# Side-chain changes in a minibinder for a putative pre-16S rRNA nuclease

A glycine stood out at the binding site on the putative pre-16S rRNA nuclease from the Microgenomates group. It lay on an exposed strand and, having no side chain, left room for a phenylalanine of the 67-residue starting minibinder.

Target sequence: MPVTLAFDIGLAHTGVAISYENKIAEGLTTIHTQNLDLLQQEIIDLVKRYQPDILVFGIPQKGPLPQHVGLLKNKLEATLSLPIILVNEDLSTRLATRAMIDANKGPRYRRLNNHQVAAASILQFYLDNLIE

Starting binder sequence: MIPPRNVSIFWSDDEDDPGVFIMFKDENKKQHLLFIPAEELGEAHSARDIFEKFRPRMEETVEKARQ

Structure prediction before any mutation:
Amino acid sequence: MPVTLAFDIGLAHTGVAISYENKIAEGLTTIHTQNLDLLQQEIIDLVKRYQPDILVFGIPQKGPLPQHVGLLKNKLEATLSLPIILVNEDLSTRLATRAMIDANKGPRYRRLNNHQVAAASILQFYLDNLIE
Amino acid sequence: MIPPRNVSIFWSDDEDDPGVFIMFKDENKKQHLLFIPAEELGEAHSARDIFEKFRPRMEETVEKARQ
Repeated sequence: MPVTLAFDIGLAHTGVAISYENKIAEGLTTIHTQNLDLLQQEIIDLVKRYQPDILVFGIPQKGPLPQHVGLLKNKLEATLSLPIILVNEDLSTRLATRAMIDANKGPRYRRLNNHQVAAASILQFYLDNLIE
Repeated sequence: MIPPRNVSIFWSDDEDDPGVFIMFKDENKKQHLLFIPAEELGEAHSARDIFEKFRPRMEETVEKARQ
């Protein structure tokens, strides 16, 4: 079964999620950097550790990040010899997920990392679109 | 073999409240969030083990939301 890493690339934080099978996603970590070269290196390190078969990047909707994601993808594909799939997750789905989390605001829910949740959502969107 | 759908597992390592979050969709695509304290995990160590062990509680969560 293909191992998939998914990334929610933001300005200062990149959420990471993993799937070892095509049904279940797990929040994995958050990369804390604004430097694209350091982000590239962190992604390379995760690939070495988790040995994925596929990388999935969420495409940001606004700002300079869509071009930065494209540049990062091109550099990593040249280095890693892995497919990197870009996904455009529906904004309404992201908003509904955040609203549901916010409704559970007790002390317990502060430990739920929004960046990892976003990465898992990207991963689930990718997995839903795998049609046999 | 299917409900719940789009299952995502998030680990909490909070010293005061360790456990796991399970996020999933029901058959109507409504999103749900469930927390399992670490003391209830027993021998469940992987996301697959957690999904299988706590599937009945996920189903209960959906039923309660319909009431």

The binder's first strand paired with the target backbone at Ala25 and Gly27, while its second and third strands faced the neighbouring target helices. All structures, and all verdicts on how a change affected binding, were computed rather than measured. Each variant was made from, and compared with, the best design up to that point, called the baseline.

## D14E

D14E left computed binding about the same and was not kept. In a binder loop, Asp14 had rested against target Arg111. The longer glutamate kept that contact and added a salt bridge, which may have been too exposed to water to contribute much.

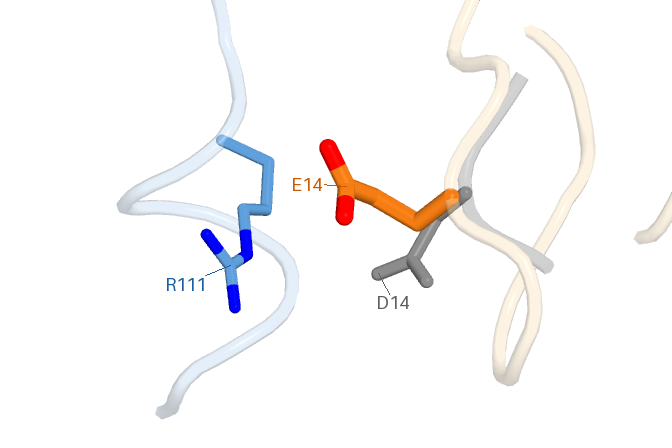
D14E beside target Arg111, with the old side chain in gray, the new one in orange and the target residue in blue. Here and below, any dashes link polar atoms that lie close in one sampled model; the text counts only contacts that most of the models share.

## V7F, I9F and F10V

The variant with V7F, I9F and F10V was predicted to bind far more weakly and was dropped. On the binder's first strand, Val7 and Ile9 had supplied the backbone pairing, while Phe10 sat among target Gly27, Leu112, Gln116, Val117 and Ala120. No reliable complex emerged. Crowding along the strand or an underfilled pocket could have been responsible.

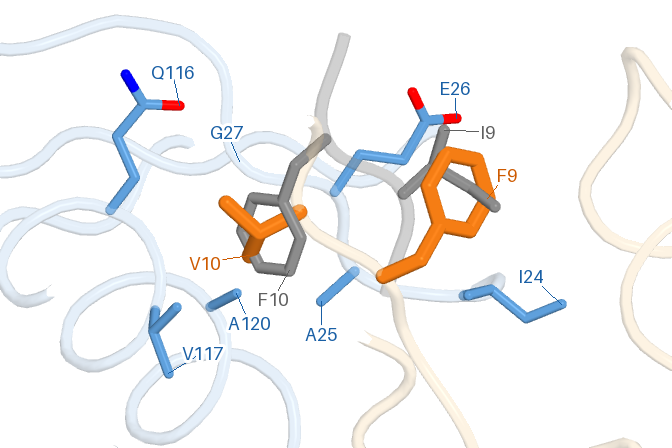
F10V and I9F with target Ile24 to Gly27, Gln116, Val117 and Ala120.

## N6Y and F35Q

With N6Y and F35Q, computed binding went down sharply, so the baseline stood. Binder loop residue Asn6 had hydrogen-bonded to target Gln124 and Asp128, and Phe35, on the binder's third strand, had lain against target Arg108. The variant could not be placed with confidence, and the effect of a bulkier loop could not be separated from that of losing the ring at position 35.

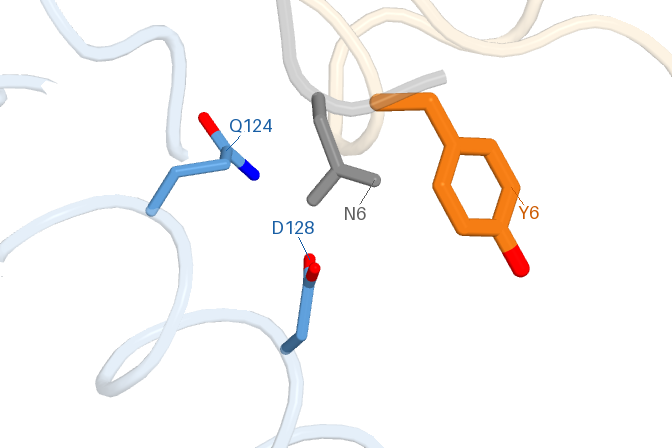
N6Y with target Gln124 and Asp128.

## S8T, H32F and F35L

Together, S8T, H32F and F35L lowered computed binding and were discarded. Binder Thr8 kept the serine's hydrogen bond to target Gln124 and added packing against target Ala25 and Ala120. On the third strand, Phe32 only grazed target Met100, as the histidine had, and Leu35 met target Tyr109 instead of Arg108. Hydrogen bonds also shifted around binder residues 5 to 7, and no single change could be blamed.

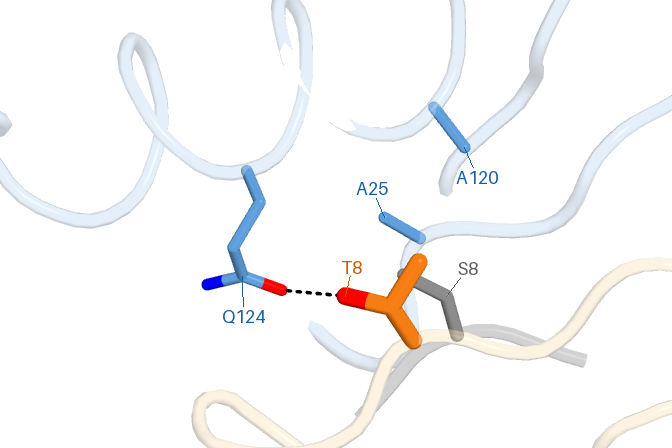
S8T with target Ala25, Ala120 and Gln124.

## F10M

F10M alone was predicted to bind more weakly, and the phenylalanine stayed. Methionine still reached target Leu112, Gln116, Val117 and Ala120, but no longer Gly27. Binder Met23 also lost touch with target Ile101. A broad, rigid ring probably filled this pocket better than a slender, flexible chain.

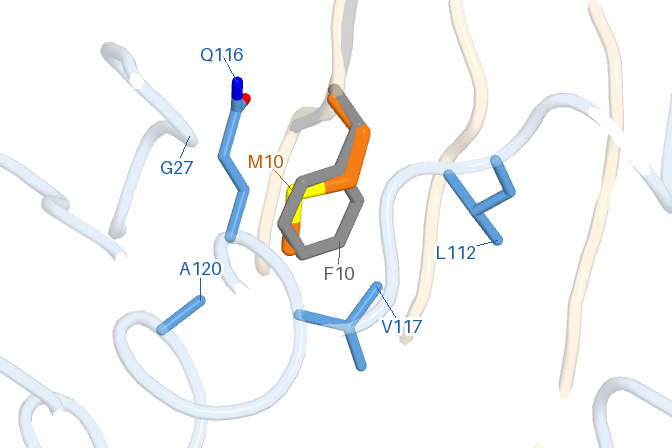
F10M among target Gly27, Leu112, Gln116, Val117 and Ala120.

## D13Q

D13Q made little difference to computed binding and was not adopted. The binder loop gave up the salt bridge from Asp13 to target Arg111, and the glutamine merely brushed target Gln116. Either that bridge mattered little, or new ones from binder Arg5 and Lys25 to target Asp128 made up for it.

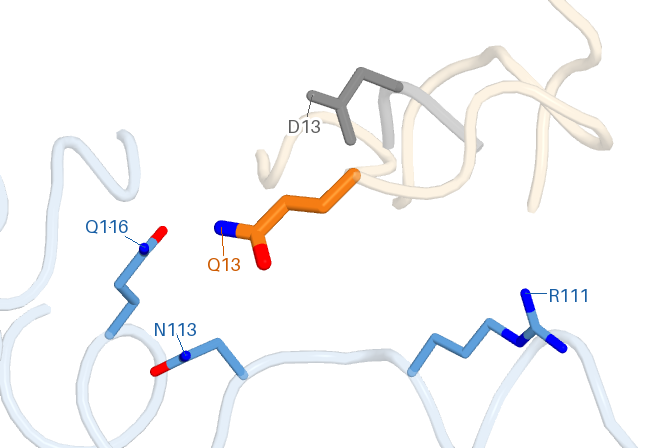
D13Q near target Arg111, Asn113 and Gln116.

## S8M

S8M raised computed binding and entered the baseline. On the first strand, the serine's hydrogen bond to target Gln124 gave way to methionine packing against target Ala120 and Gln124. Covering this helix surface with a long nonpolar chain was plausibly worth more than the polar contact. Nearby, binder Pro4 met target Lys23, and the backbones of binder Arg5 and Asn6 took over hydrogen bonding to Gln124.

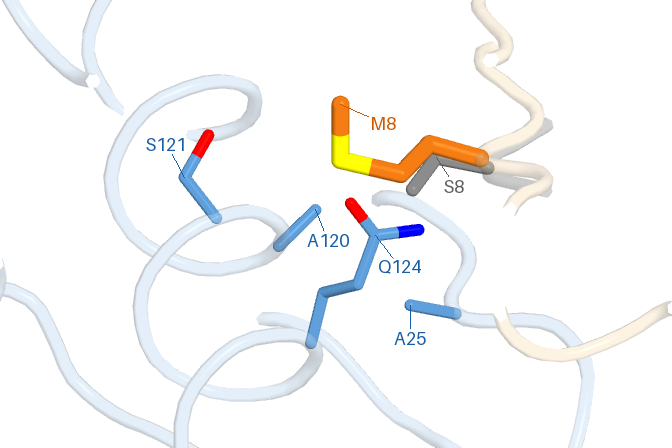
S8M with target Ala25, Ala120, Ser121 and Gln124.

## F21M, A47L and R48A

Combining F21M, A47L and R48A sent computed binding far down, and none was retained. Phe21, on the binder's second strand, had contacted target Arg108, Tyr109 and Leu112. In the binder helix, Ala47 had touched target Ile24, and Arg48 had formed a salt bridge with target Glu21. Separate patches were thus altered at once, and no trustworthy structure showed which mattered.

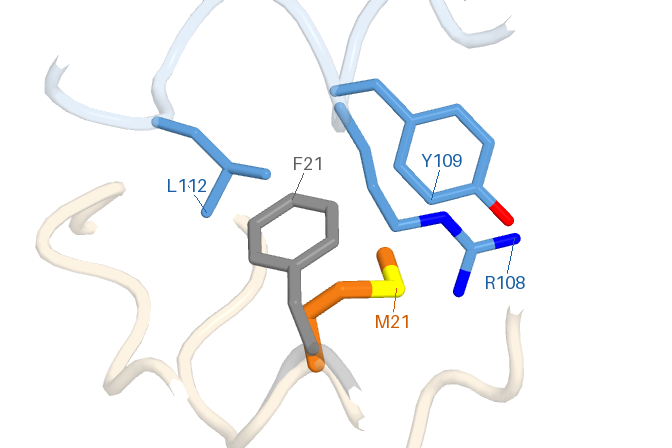
F21M with target Arg108, Tyr109 and Leu112.

## W11F, S12D and R48M

The variant carrying W11F, S12D and R48M was predicted to bind more tightly and became the baseline. On the first strand, Phe11 lacked the tryptophan's hydrogen bond to target Glu26, but Asp12 formed a salt bridge with target Arg111, where serine had made no lasting contact. Binder Asp17 also engaged that arginine. In the helix, Met48 exchanged the bridge to target Glu21 for packing against target Ile24. The gain could have come from charge pairing, nonpolar contact or both.

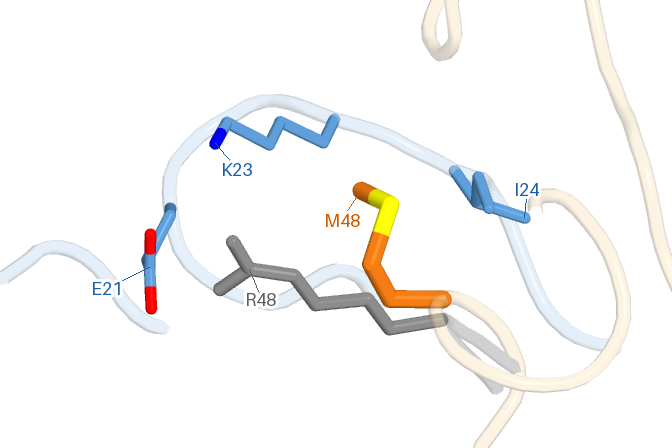
R48M with target Glu21, Lys23 and Ile24.

## V7S

Computed binding went down with V7S, which was set aside. Serine still touched target Ile24, but the valine's backbone hydrogen bond to target Ala25 disappeared, as did binder contacts from Pro4 to target Lys23 and from Ala47 to Ile24. Branched valine favors an extended backbone, so it probably helped hold the strand in its pairing position.

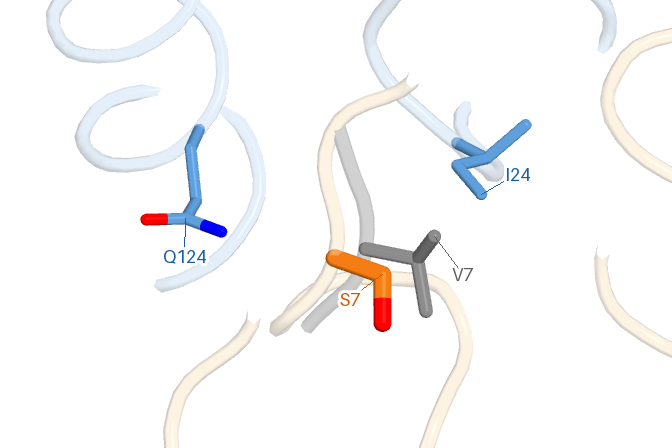
V7S with target Ile24 and Gln124.

## F10W and A47D

F10W with A47D was predicted to bind much more weakly, leaving the baseline in place. Binder Phe10 had occupied the pocket by target Gly27, and binder Ala47 had sat against target Ile24 and Glu26. The variant had no dependable bound arrangement. Tryptophan may have been too large, or aspartate may have been repelled by Glu26.

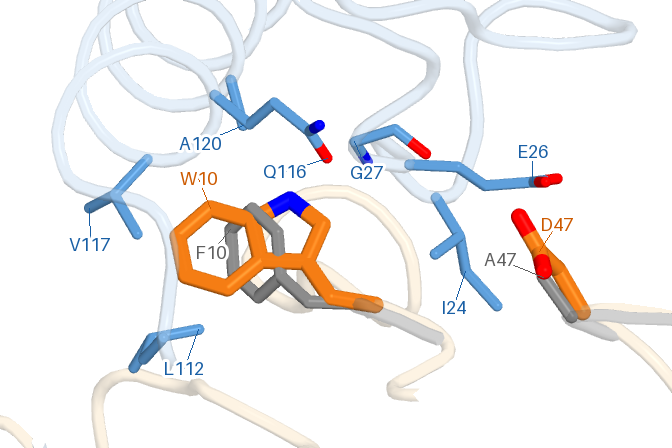
F10W and A47D overlaid on the baseline pose, with target Ile24, Glu26, Gly27, Leu112, Gln116, Val117 and Ala120.

## K25R

After K25R, computed binding held roughly steady, and lysine was retained. Either side chain reached from the binder's second strand to form a salt bridge with target Asp128. Arginine also leaned on target Gln124, without evident benefit.

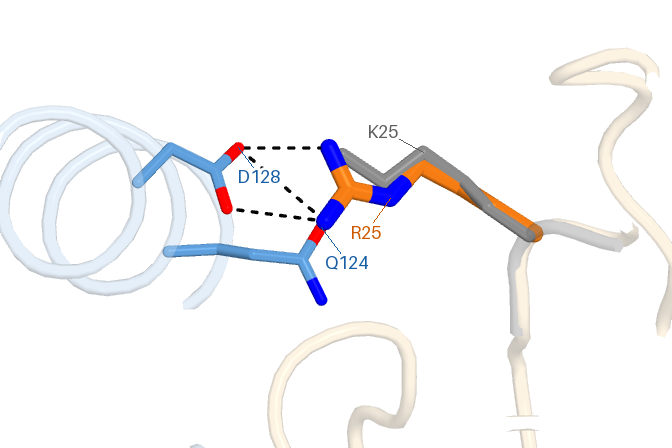
K25R with target Gln124 and Asp128.

## D12E

The D12E variant was predicted to bind about as well as the baseline and did not replace it. Binder Glu12 touched target Arg111 but lacked the aspartate's salt bridge. This suggested that the particular bridge was dispensable, perhaps because other acidic binder residues lay close by.

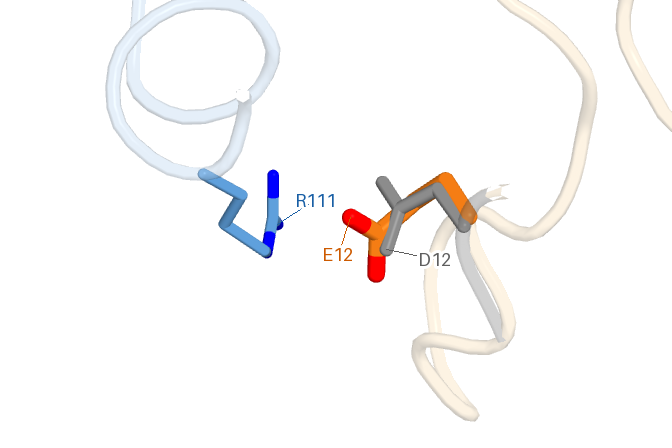
D12E beside target Arg111.

## V7N

V7N brought computed binding down steeply and was rejected. Binder Val7 had packed against target Ile24 and paired with the backbone of Ala25, whereas asparagine only skimmed these residues and Gln124. As with serine, a polar residue less suited to strands appeared to loosen the pairing. Here the Ile24 packing faded too, which may explain the larger drop.

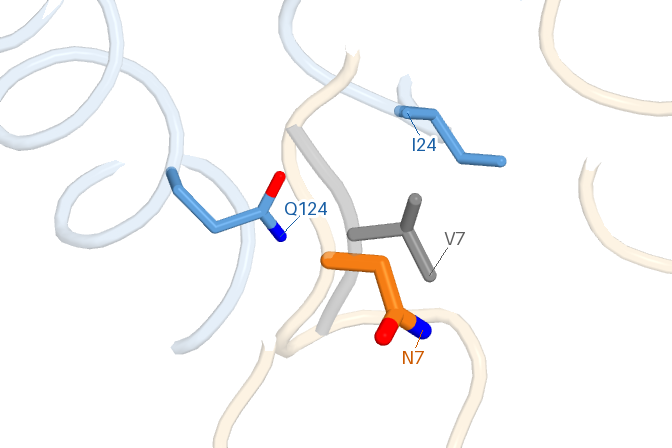
V7N with target Ile24 and Gln124.

## M23I and E27D

With M23I and E27D, computed binding went up, and both were carried forward. On the binder's second strand, Ile23 kept the methionine's contacts with target Met100, Ile101 and Val117, while binder Gln31 took over the contact with target Thr97. Binder loop position 27 had no persistent target contact before or after. A stiffer, strand-favoring isoleucine may have suited this nonpolar patch, but neither change was tested alone.

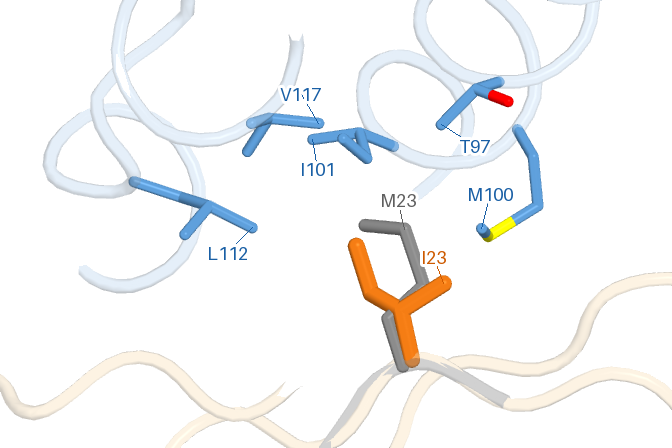
M23I among target Thr97, Met100, Ile101, Leu112 and Val117.

## D14E, K25R and K30Q

D14E, K25R and K30Q left computed binding essentially level and were not taken up. Binder Asp14 by then had a salt bridge to target Arg111, which glutamate lost while staying in contact. Binder Arg25 again kept the bridge to target Asp128 and touched Gln124. Position 30, on the third strand, made no regular target contact in either form.

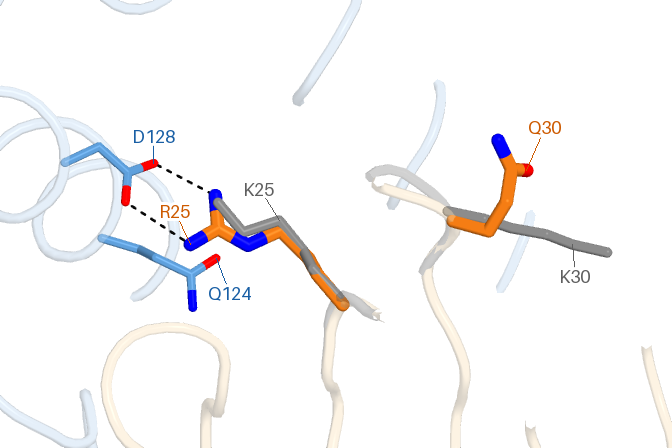
K25R and K30Q with target Gln124 and Asp128.

## R5L, V7W and L33Y

The variant with R5L, V7W and L33Y was predicted to bind far more weakly and was not kept. Binder Arg5 had hydrogen-bonded to target Gln124 and the Leu127 backbone while lying against Leu127 and Ile131. Binder Val7 had paired with the target strand, and Leu33, on the third strand, had contacted target Met100, Asn104 and Tyr109. The variant's placement was too uncertain to show whether added bulk or the missing arginine was at fault.

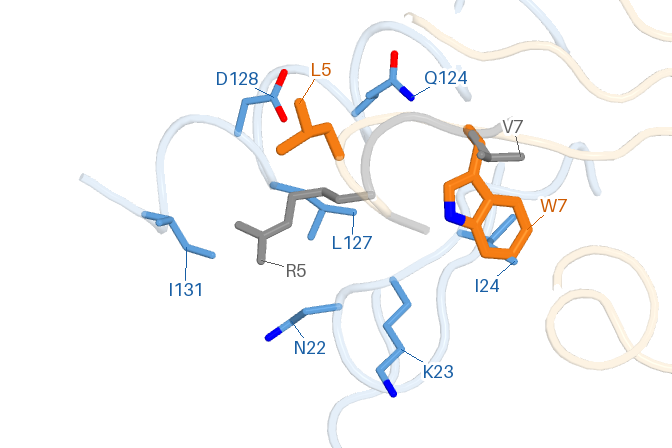
R5L and V7W overlaid on the baseline pose, with target Asn22 to Ile24, Gln124, Leu127, Asp128 and Ile131.

## The resulting design

The best design carried S8M, W11F, S12D, M23I, E27D and R48M. It was predicted to bind far more tightly than the starting binder, with a confidently modelled interface.

Final binder sequence: MIPPRNVMIFFDDDEDDPGVFIIFKDDNKKQHLLFIPAEELGEAHSAMDIFEKFRPRMEETVEKARQ

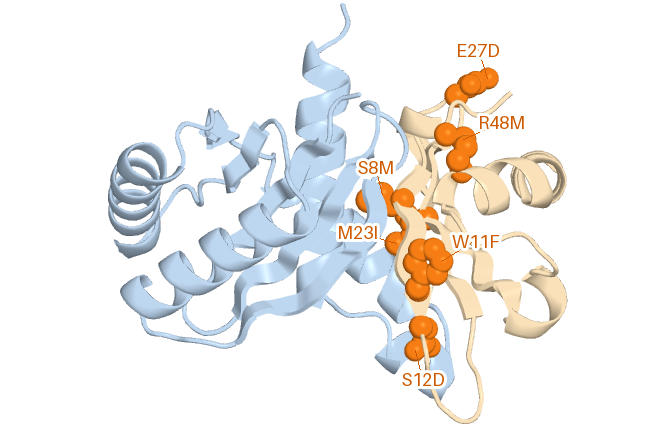
The whole final complex, with the target in pale blue, the binder in pale orange and side chains that differ from the start as orange spheres.

## What the predictions favored

The predictions favored a binder strand paired with target Ala25 and Gly27 through Val7 and Ile9, with a long nonpolar side chain at position 8 and phenylalanine at 10. Around this core, the best design placed Ile23 against target Met100, Ile101 and Val117, and Phe21, Leu33 and Phe35 around target Arg108 and Tyr109. Its Ala47, Met48 and Phe51 covered target Ile24. Support for these outer positions came only from contacts and combined changes.

Acidic binder residues faced target Arg108 and Arg111, and a basic one faced Asp128, but adjusting individual salt bridges barely moved computed binding. The clearest things to avoid were small polar residues at binder position 7 and replacing the ring at 10 with methionine. Large aromatics at 7, tryptophan at 10, a bigger or charged residue at 47 and loss of the rings at 21 or 35 were also suspect, though each was tried only alongside other changes.